The target is a copper-binding protein from Betaproteobacteria.

Target sequence: MNKLLTGMVLGLLAVSFNAAYAHGEAKAKHGGVVAKASDLGFELVGTPTGAVIYIDDHGKPMAPAGMAGKLTVLKGSEKSEAELAVAGDKLEAKGVKLAAGAKVVAALTTPSRKVITVRFTVK

Starting nanobody, numbered sequentially along the chain: EVQLVESGGGLVQPGGSLTLSCAASGFISLYILMAWYRQAPGKKRELVAFIFDDGDTDYMDSVKGRFTISRDNAKNSVYLQMNSLRAEDTAVYYCAADRYGSTRVSWGQGTLVTVSS

Predicted starting complex, target first:
């Protein structure tokens, strides 16, 4: 099995996570799955109309002002994509479904035009 | 936009093997997703296998255990090893690339695989 990619306990967490995430305690605040990228925490949550992403900056909620992105959801032979747009305190993608076991990539563009890529596996 | 060229297709007997190659004109490390699709005559194109830039993969159910997707970023190439081929695997196979932050997928021209007894 290819290590270090997405795993934590020894699962799917990024290698660069800080000590607060090192022991696999990636606790969801909104009932979703969590992952870390670019020194930020991200929580992907399925909704009836699609999915949302919440951002956490060292324990504090971070509004995604000025951000945009693309969510790609893949399972088996099925692929769906949606734009991520700011919706209040979160990013929202419509028209996707987060099936258990799906592989998800969010590619986020910050106001400074940097791209943050964060990967999730839906549980 | 990357240019993708598939090769390695051909005629093979059931139970045989083929390796498909997809050569990219640019750095595939810039693409979050590389994939193989196939399209049989008169049918919709379907996703066969995909590989993320971190190496994580998945496959359509009917090819699991028989096909393996891999990528070599240094050679800017993606491969599909096809073993235990069946007549139902007959199709034109297409390489596809999806870039970070882009809504456009780049496609190759396709390579024909024929599985016939």
């Amino acid at each position: 099995m290819n290590k270090l990619l997405t795993g934590m306990v020894l699962g799917l967490l990024a290698v660069s996570f800080n000590a607060a995430y090192a022991h696999g305690e990636a606790k969801a605040k909104h009932g979703g799955v969590v992952a870390k990228a670019s020194d930020l925490g991200f929580e992907l949550v399925g909704t009836p109309t699609g999915a949302v992403i919440y951002i956490d900056d060292h324990g504090k909620p971070m509004a995604p002002a000025g951000m945009a992105g693309k969510l790609t959801v893949l399972k088996g032979s099925e692929k769906s994509e949606a734009e991520l747009a700011v919706a209040g305190d979160k990013l929202e993608a419509k028209g996707v479904k987060l099936a258990a076991g799906a592989k998800v990539v969010a590619a986020l563009t910050t106001p400074s035009r940097k791209v943050i890529t964060v990967r999730f596996t839906v549980k | 936009e990357v240019q993708l060229v598939e090769s390695g297709g051909g005629l093979v007997q059931p139970g045989g093997s083929l390796t498909l190659s997809c050569a990219a004109s640019g750095f595939i490390s810039l693409y979050i997703l590389m994939a193989w699709y196939r399209q049989a005559p008169g049918k919709k194109r379907e996703l066969v296998a995909f590989i993320f830039d971190d190496g994580d993969t998945d496959y359509m159910d009917s090819v699991k255990g028989r096909f393996t997707i891999s990528r070599d970023n240094a050679k800017n190439s993606v491969y599909l090893q096809m073993n235990s081929l069946r007549a139902e695997d007959t199709a034109v196979y297409y390489c596809a690339a999806d870039r970070y932050g882009s809504t456009r997928v780049s496609w190759g021209q396709g390579t024909l695989v024929t599985v016939s007894s």

All structures and binding effects described here are computed predictions, not measurements.

Is it worth putting asparagine in place of the binder's Asp56 and isoleucine in place of Gly101? Asp56 forms a salt bridge with target Lys103, while Gly101 only grazes target Ala107. Probably not; binding is predicted to fall sharply below that of the starting design, which remains the baseline. The mutant cannot be placed reliably on the target. The lost charge or the added bulk could be responsible.

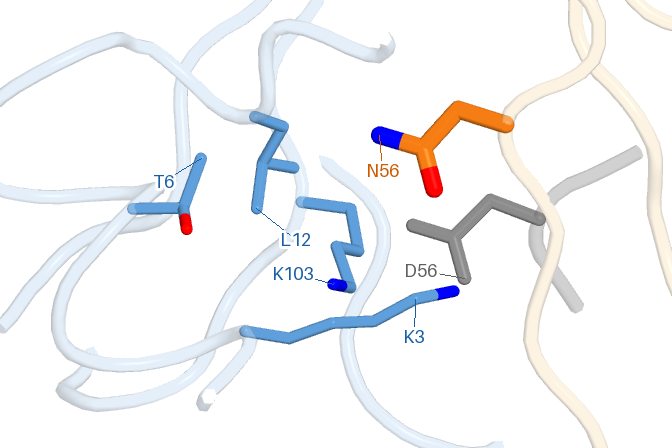
Asparagine in place of Asp56, with the old side chain gray, the new one orange and target residues, including Lys103, blue. In every panel, a dashed line is a polar contact in that particular model; the description keeps to bonds found in a majority of the models.

Does tyrosine in place of the binder's Phe50, with glutamate in place of Thr57, cost us anything? Phe50 rests against target Leu74 and Lys103, and Thr57 just reaches that lysine. No, a large gain in binding is predicted, and this mutant becomes the baseline. Tyr50 keeps the Leu74 contact, while Glu57 has no lasting partner. The binder shifts: its Tyr37 now hydrogen-bonds to target Lys79, and its Phe52 and Asp56 engage target Arg119. In exchange, binder Asp53 loses its salt bridge to Arg119, and Asp54 and Asp56 lose some packing. The new seating may explain the gain, but neither substitution can be credited alone.

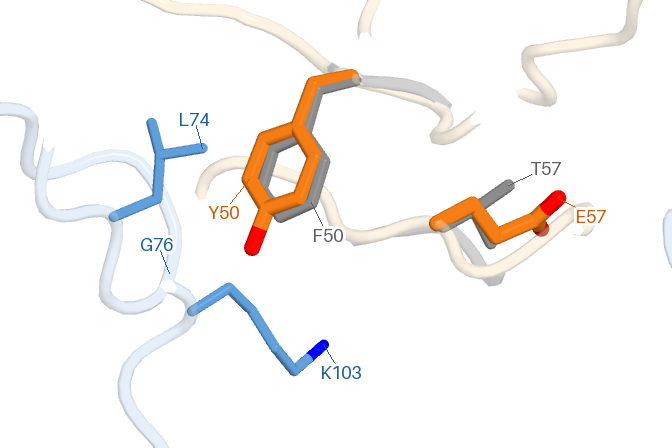
Tyrosine in place of Phe50 and glutamate in place of Thr57, with target Leu74, Gly76 and Lys103 and the old binder overlaid on the new pose.

What is the verdict on leucine in place of the binder's Tyr50, which lies against target Leu74? It is predicted to be strongly detrimental. No dependable binding arrangement emerges. Leucine is hydrophobic too, so the position seems to need something more, perhaps the reach and flat face of an aromatic ring.

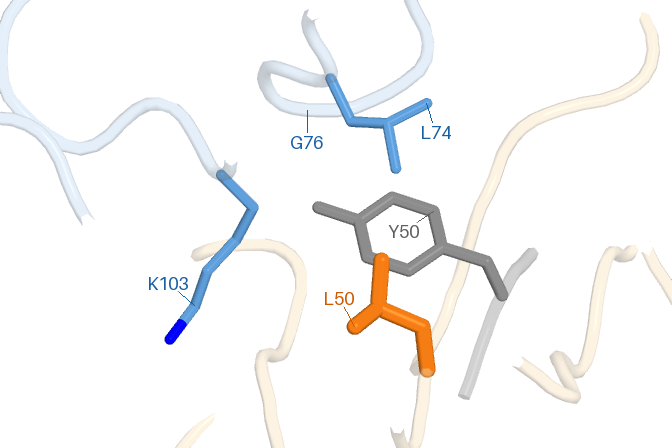
Leucine in place of Tyr50, with target Leu74, Gly76 and Lys103.

How would lysine in place of the binder's Tyr50, the same partner of target Leu74, change the interaction? It would be expected to weaken it greatly. The mutant's position on the target is uncertain. A flexible, positive side chain is probably a poor match for a hydrophobic spot close to target Lys103.

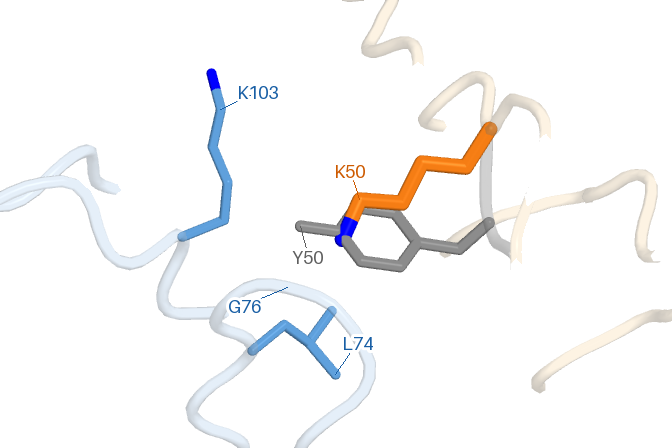
Lysine in place of Tyr50, with target Leu74, Gly76 and Lys103.

Is isoleucine in place of the binder's Asp54 worth having? This aspartate forms a salt bridge with target Arg119. Probably not; predicted binding drops steeply. There is no trustworthy complex to inspect, but isoleucine cannot pair with arginine's charge, which suggests that the salt bridge matters.

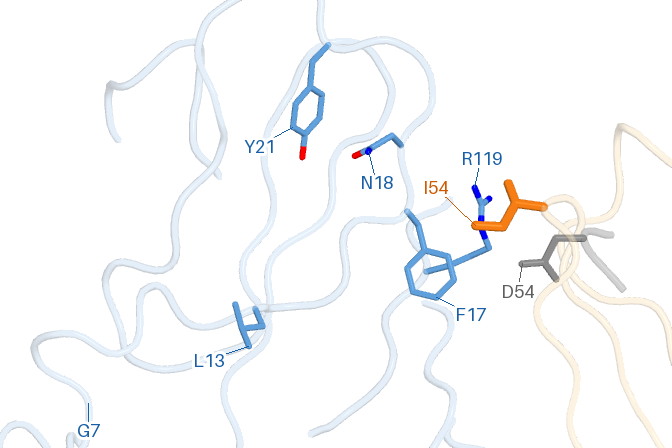
Isoleucine in place of Asp54, with target residues including Arg119.

Does glutamine in place of the binder's Asp56 cost any binding? In the baseline, Asp56 pairs with both Lys103 and Arg119 of the target. Yes, a large loss is predicted. The mutant finds no well-defined seat. Glutamine is polar but neutral, and also longer, so a compact negative group between those two positive residues appears important.

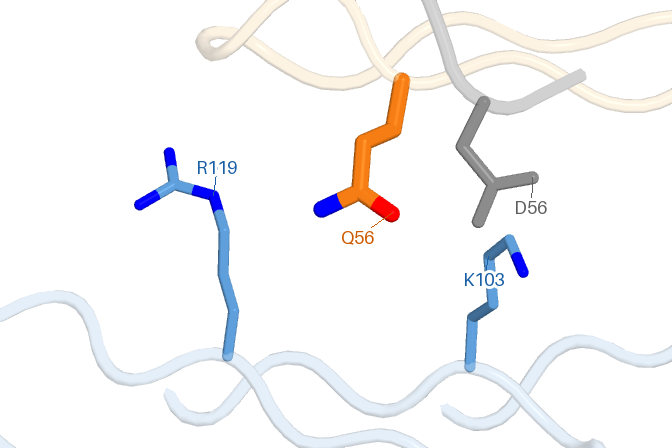
Glutamine in place of Asp56, with target Lys103 and Arg119.

What is the verdict on tryptophan in place of the binder's Asp54, plus valine in place of Tyr100? Asp54 pairs with target Arg119, and Tyr100 leans on target Thr117. The prediction is a severe loss of binding. New contacts cannot be assigned with confidence. Losing the acid may be enough, as isoleucine at position 54 suggests, so valine's own effect is unknown.

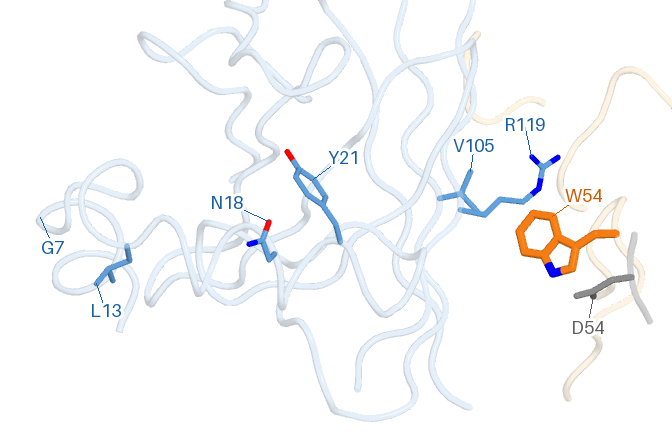
Tryptophan in place of Asp54, with target residues including Val105 and Arg119.

How would serines in place of the binder's Asp54 and Thr103 change the interaction? Asp54 bridges to target Arg119, while Thr103 makes a backbone hydrogen bond with target Lys70. They would weaken it greatly, according to the prediction. The binding geometry is unresolved. Even a small polar residue may be unable to stand in for the charge at position 54, although the second substitution could contribute.

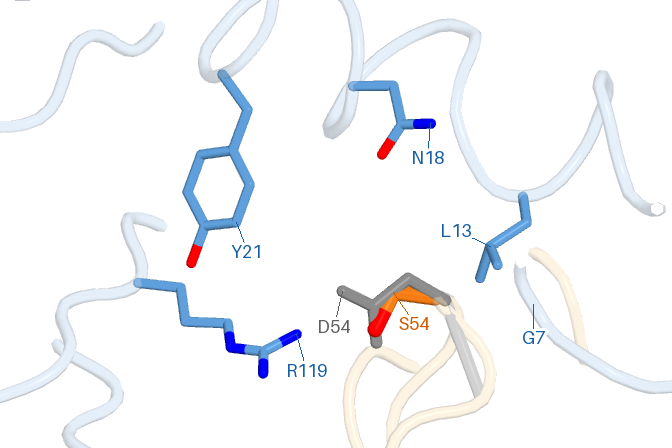
Serine in place of Asp54, overlaid on the earlier design's pose, with target residues including Arg119.

Is it worth putting leucine in place of the binder's Phe52 and threonine in place of its Val105? Phe52 contacts target Leu74, Lys103, Val105 and Arg119, while the binder's own Val105 skims target Lys70 and Glu81. Not for binding; little change is expected, and the baseline stays. Leu52 retains only Lys103 and Arg119, while Thr105 hydrogen-bonds to Lys70. Target Arg119 gains binder Ile32 and Asp53 as partners but loses its bridge to Asp56, and binder Asp58 settles against target Gly76. Gains and losses may cancel.

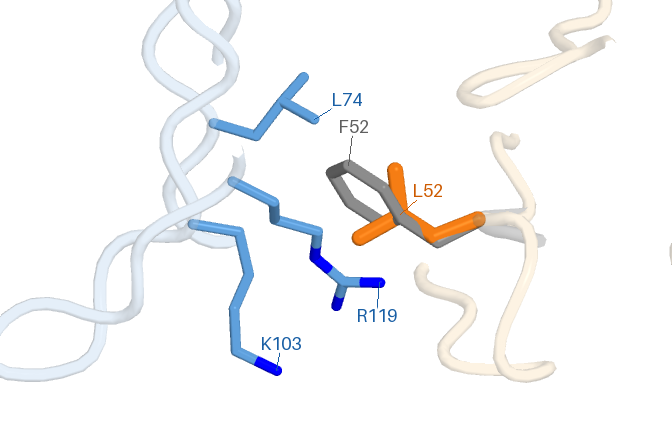
Leucine in place of Phe52, with target Leu74, Lys103 and Arg119 and the old binder overlaid on the new pose.

Does tyrosine in place of the binder's Phe52, with methionine in place of Asp53, cost us anything? Phe52 sits among target Leu74, Lys103, Val105 and Arg119, and Asp53 only brushes that arginine. Yes, modelled binding is far weaker. No reliable docking results. The added hydroxyl may fit poorly in this patch, or less negative charge near Arg119 may hurt; the two effects cannot be separated.

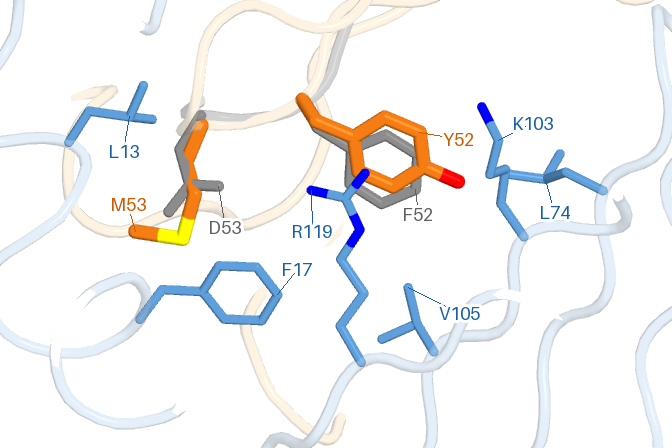
Tyrosine in place of Phe52 and methionine in place of Asp53, overlaid on the earlier design's pose, with target residues including Leu74, Lys103, Val105 and Arg119.

What is the verdict on glutamate in place of the binder's Asp56, plus aspartate in place of Gly101? Asp56 bridges target Lys103 and Arg119, and Gly101 makes a backbone hydrogen bond with target Thr117. The pair is predicted to be very harmful. Where the mutant would sit is unclear. Glutamate preserves the charge, so the likely trouble is its extra length, or a side chain where the loop may need glycine's freedom.

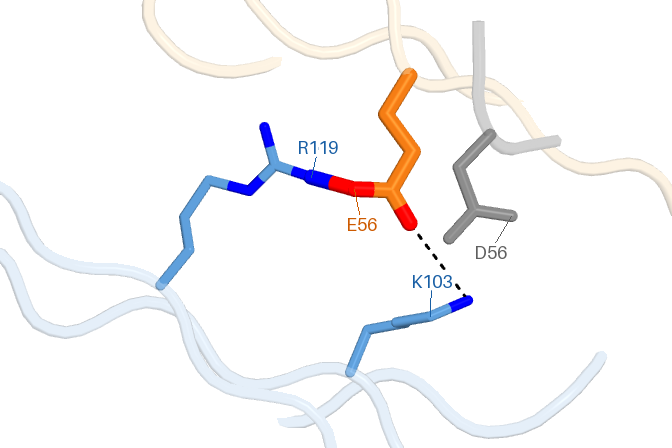
Glutamate in place of Asp56, with target Lys103 and Arg119.

How would asparagine in place of the binder's Asp98, with tryptophan in place of Tyr100, change the interaction? Asp98 lightly contacts target Thr72, and Tyr100 rests on target Thr117. A much weaker interaction is predicted. The complex is too uncertain for contacts to explain this. The larger ring may not fit, or the acid may matter more than its faint contact implies.

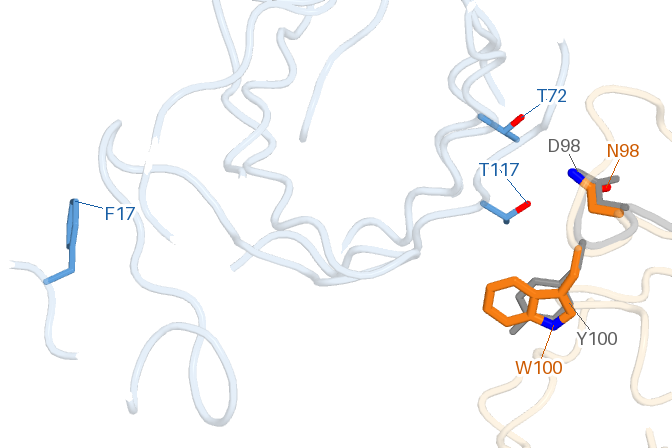
Tryptophan in place of Tyr100 and asparagine in place of Asp98, with target Phe17, Thr72 and Thr117.

Is aspartate in place of the binder's Thr103 worthwhile? The threonine has a backbone hydrogen bond with target Lys70. Probably not; binding is predicted to fall a long way. Asp103 holds no stable contact, and the binder shifts. Its Ile32 moves from target Val105 to Arg119, its Tyr100 leaves target Thr117, and its Asp56 loses Arg119. Binder Asp98 gains a salt bridge with target Lys79 but approaches the like-charged Glu81. An acid near a lysine does not guarantee a salt bridge, and here it seems to unsettle the surrounding packing.

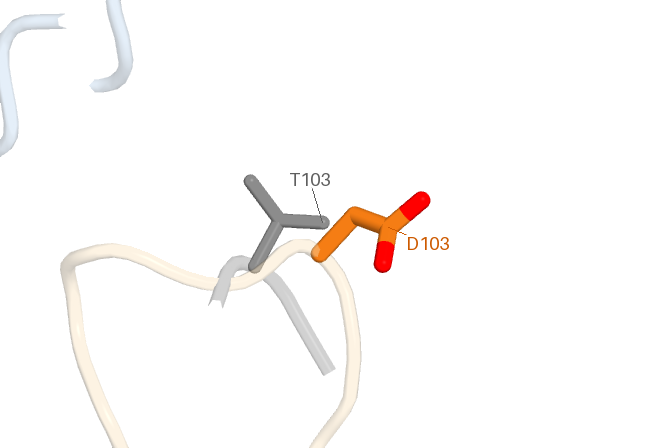
Aspartate in place of Thr103, with the old binder overlaid on the new pose.

Does glutamate in place of the binder's Asp56, with phenylalanine in place of Tyr100, carry a cost? Asp56 pairs with target Lys103 and Arg119, and Tyr100 contacts target Thr117. Yes, predicted binding is weaker. In a shifted complex, Glu56 bridges only to Lys103, and Phe100 moves to target Thr72 and Val105. Binder Ile32 and Leu33 lose hydrophobic contacts, and Gly101 loses its hydrogen bond. Either the longer acid or the missing hydroxyl could be displacing the loops.

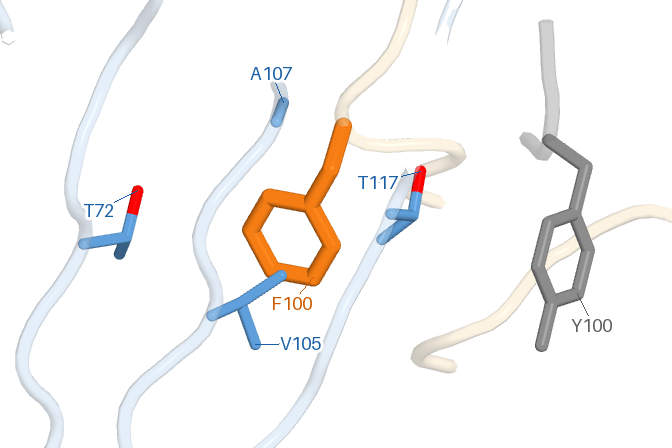
Phenylalanine in place of Tyr100, with target Thr72, Val105, Ala107 and Thr117 and the old binder overlaid on the new pose.

What is the verdict on threonine in place of the binder's Val105, by itself? The valine makes glancing contact with target Lys70 and Glu81. It is predicted to be beneficial, and this mutant becomes the baseline. Thr105 only grazes Lys70, but binder Thr103 gains packing against target Val115. A polar side chain of similar size plausibly suits these charged surroundings better. The result also suggests that leucine at binder position 52 offset this benefit earlier.

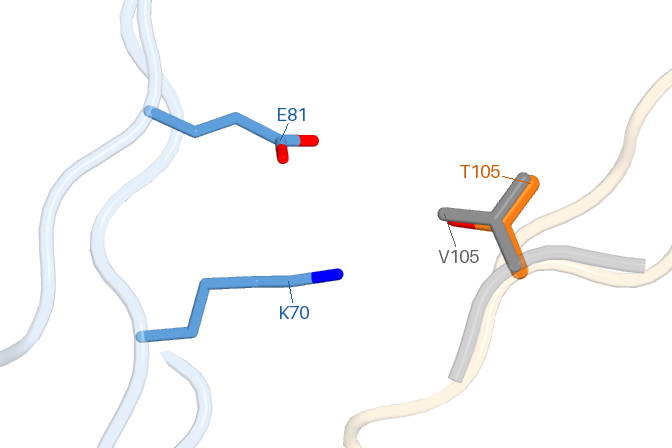
Threonine in place of binder Val105, with target Lys70 and Glu81.

How would methionine in place of the binder's Phe52 change the interaction? The ring touches target Leu74, Lys103, Val105 and Arg119. It would be expected to weaken it. Met52 keeps only Arg119, which gains packing from binder Asp54 but loses its salt bridge with Asp56. Like leucine, methionine apparently cannot cover the whole patch that phenylalanine spans.

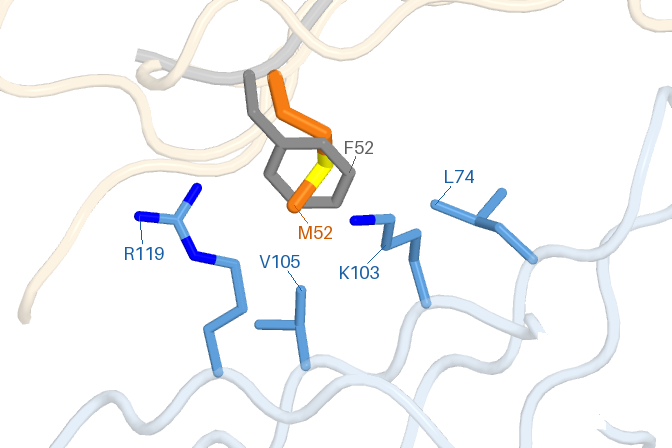
Methionine in place of Phe52, with target Leu74, Lys103, Val105 and Arg119.

Is it worth putting asparagine in place of the binder's Ile32 and glutamate in place of Asp56? Ile32 nestles against target Val105, Thr117 and Arg119, while Asp56 bridges target Lys103 and Arg119. Probably not; a large fall in binding is predicted. Asn32 scarcely reaches Val105 and Thr117, Glu56 again pairs only with Lys103, and binder Thr103 comes away from target Ala107 and Val115. Lost hydrophobic packing and the missing salt bridge may both contribute.

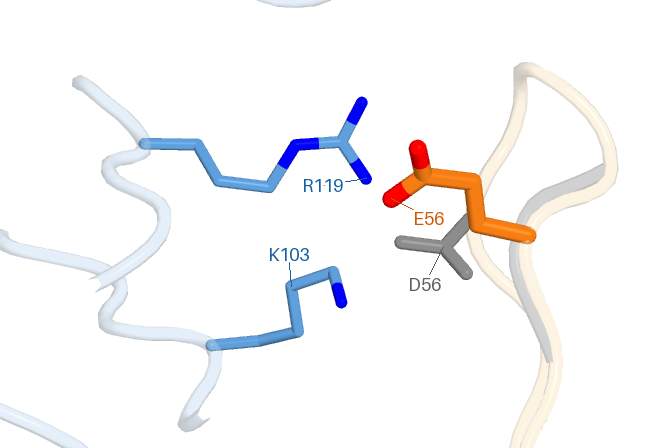
Glutamate in place of Asp56, with target Lys103 and Arg119 and the old binder overlaid on the new pose.

Does aspartate in place of the binder's Leu33, with tyrosine in place of Thr103, cost us anything? Leu33 lies against target Leu74, and Thr103 contacts target Ala107 and Val115 alongside its backbone hydrogen bond with Lys70. Yes, predicted binding suffers heavily. No convincing complex emerges. A charge against Leu74 and a bulky ring in threonine's space are both plausible causes.

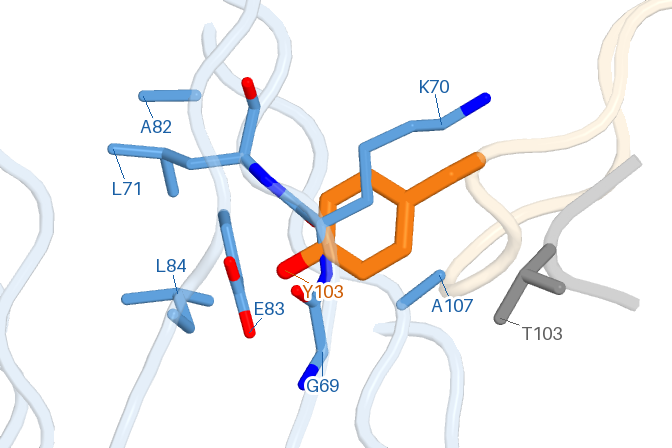
Tyrosine in place of Thr103, overlaid on the earlier design's pose, with target residues including Lys70 and Ala107.

The best design overall carries tyrosine in place of Phe50, glutamate in place of Thr57 and threonine in place of Val105. It is predicted to bind far better than the start, and its interface is modelled with moderate confidence.

Final sequence: EVQLVESGGGLVQPGGSLTLSCAASGFISLYILMAWYRQAPGKKRELVAYIFDDGDEDYMDSVKGRFTISRDNAKNSVYLQMNSLRAEDTAVYYCAADRYGSTRTSWGQGTLVTVSS

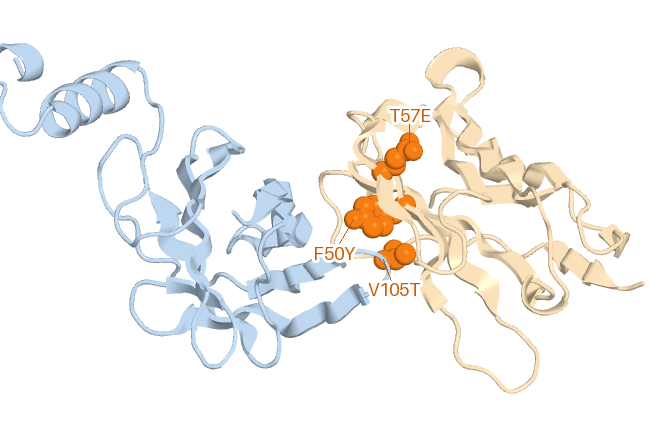
The whole final complex, with the target pale blue, the binder pale orange and the side chains that differ from the start as orange spheres.

The predictions favor a binder that covers the hydrophobic Leu74 and Val105 on the target's strands while offering acids to the neighboring Lys103 and Arg119. In the binder's CDR2, that means an aromatic ring at 50, best seen as Tyr50 alongside Glu57, then phenylalanine at 52 and aspartates at 54 and 56. Asp53 also pairs with Arg119 in the final model. In CDR1, Ile32 and Leu33 extend the hydrophobic cover, while framework Tyr37 and Leu47 meet target Lys79 and Ser77.

In CDR3, the predictions favor keeping Tyr100 and Gly101 against target Thr117, a compact Thr103 beside target Lys70, Ala107 and Val115, and a small polar threonine at 105. They argue against removing the charge at binder position 54 or 56, giving up the ring at 50 or 52, and putting aspartate at 103. Glutamate at 56, polar residues at 32 or 33, and replacements at 100 or 101 also look unfavorable, though these appear only in combination with other substitutions.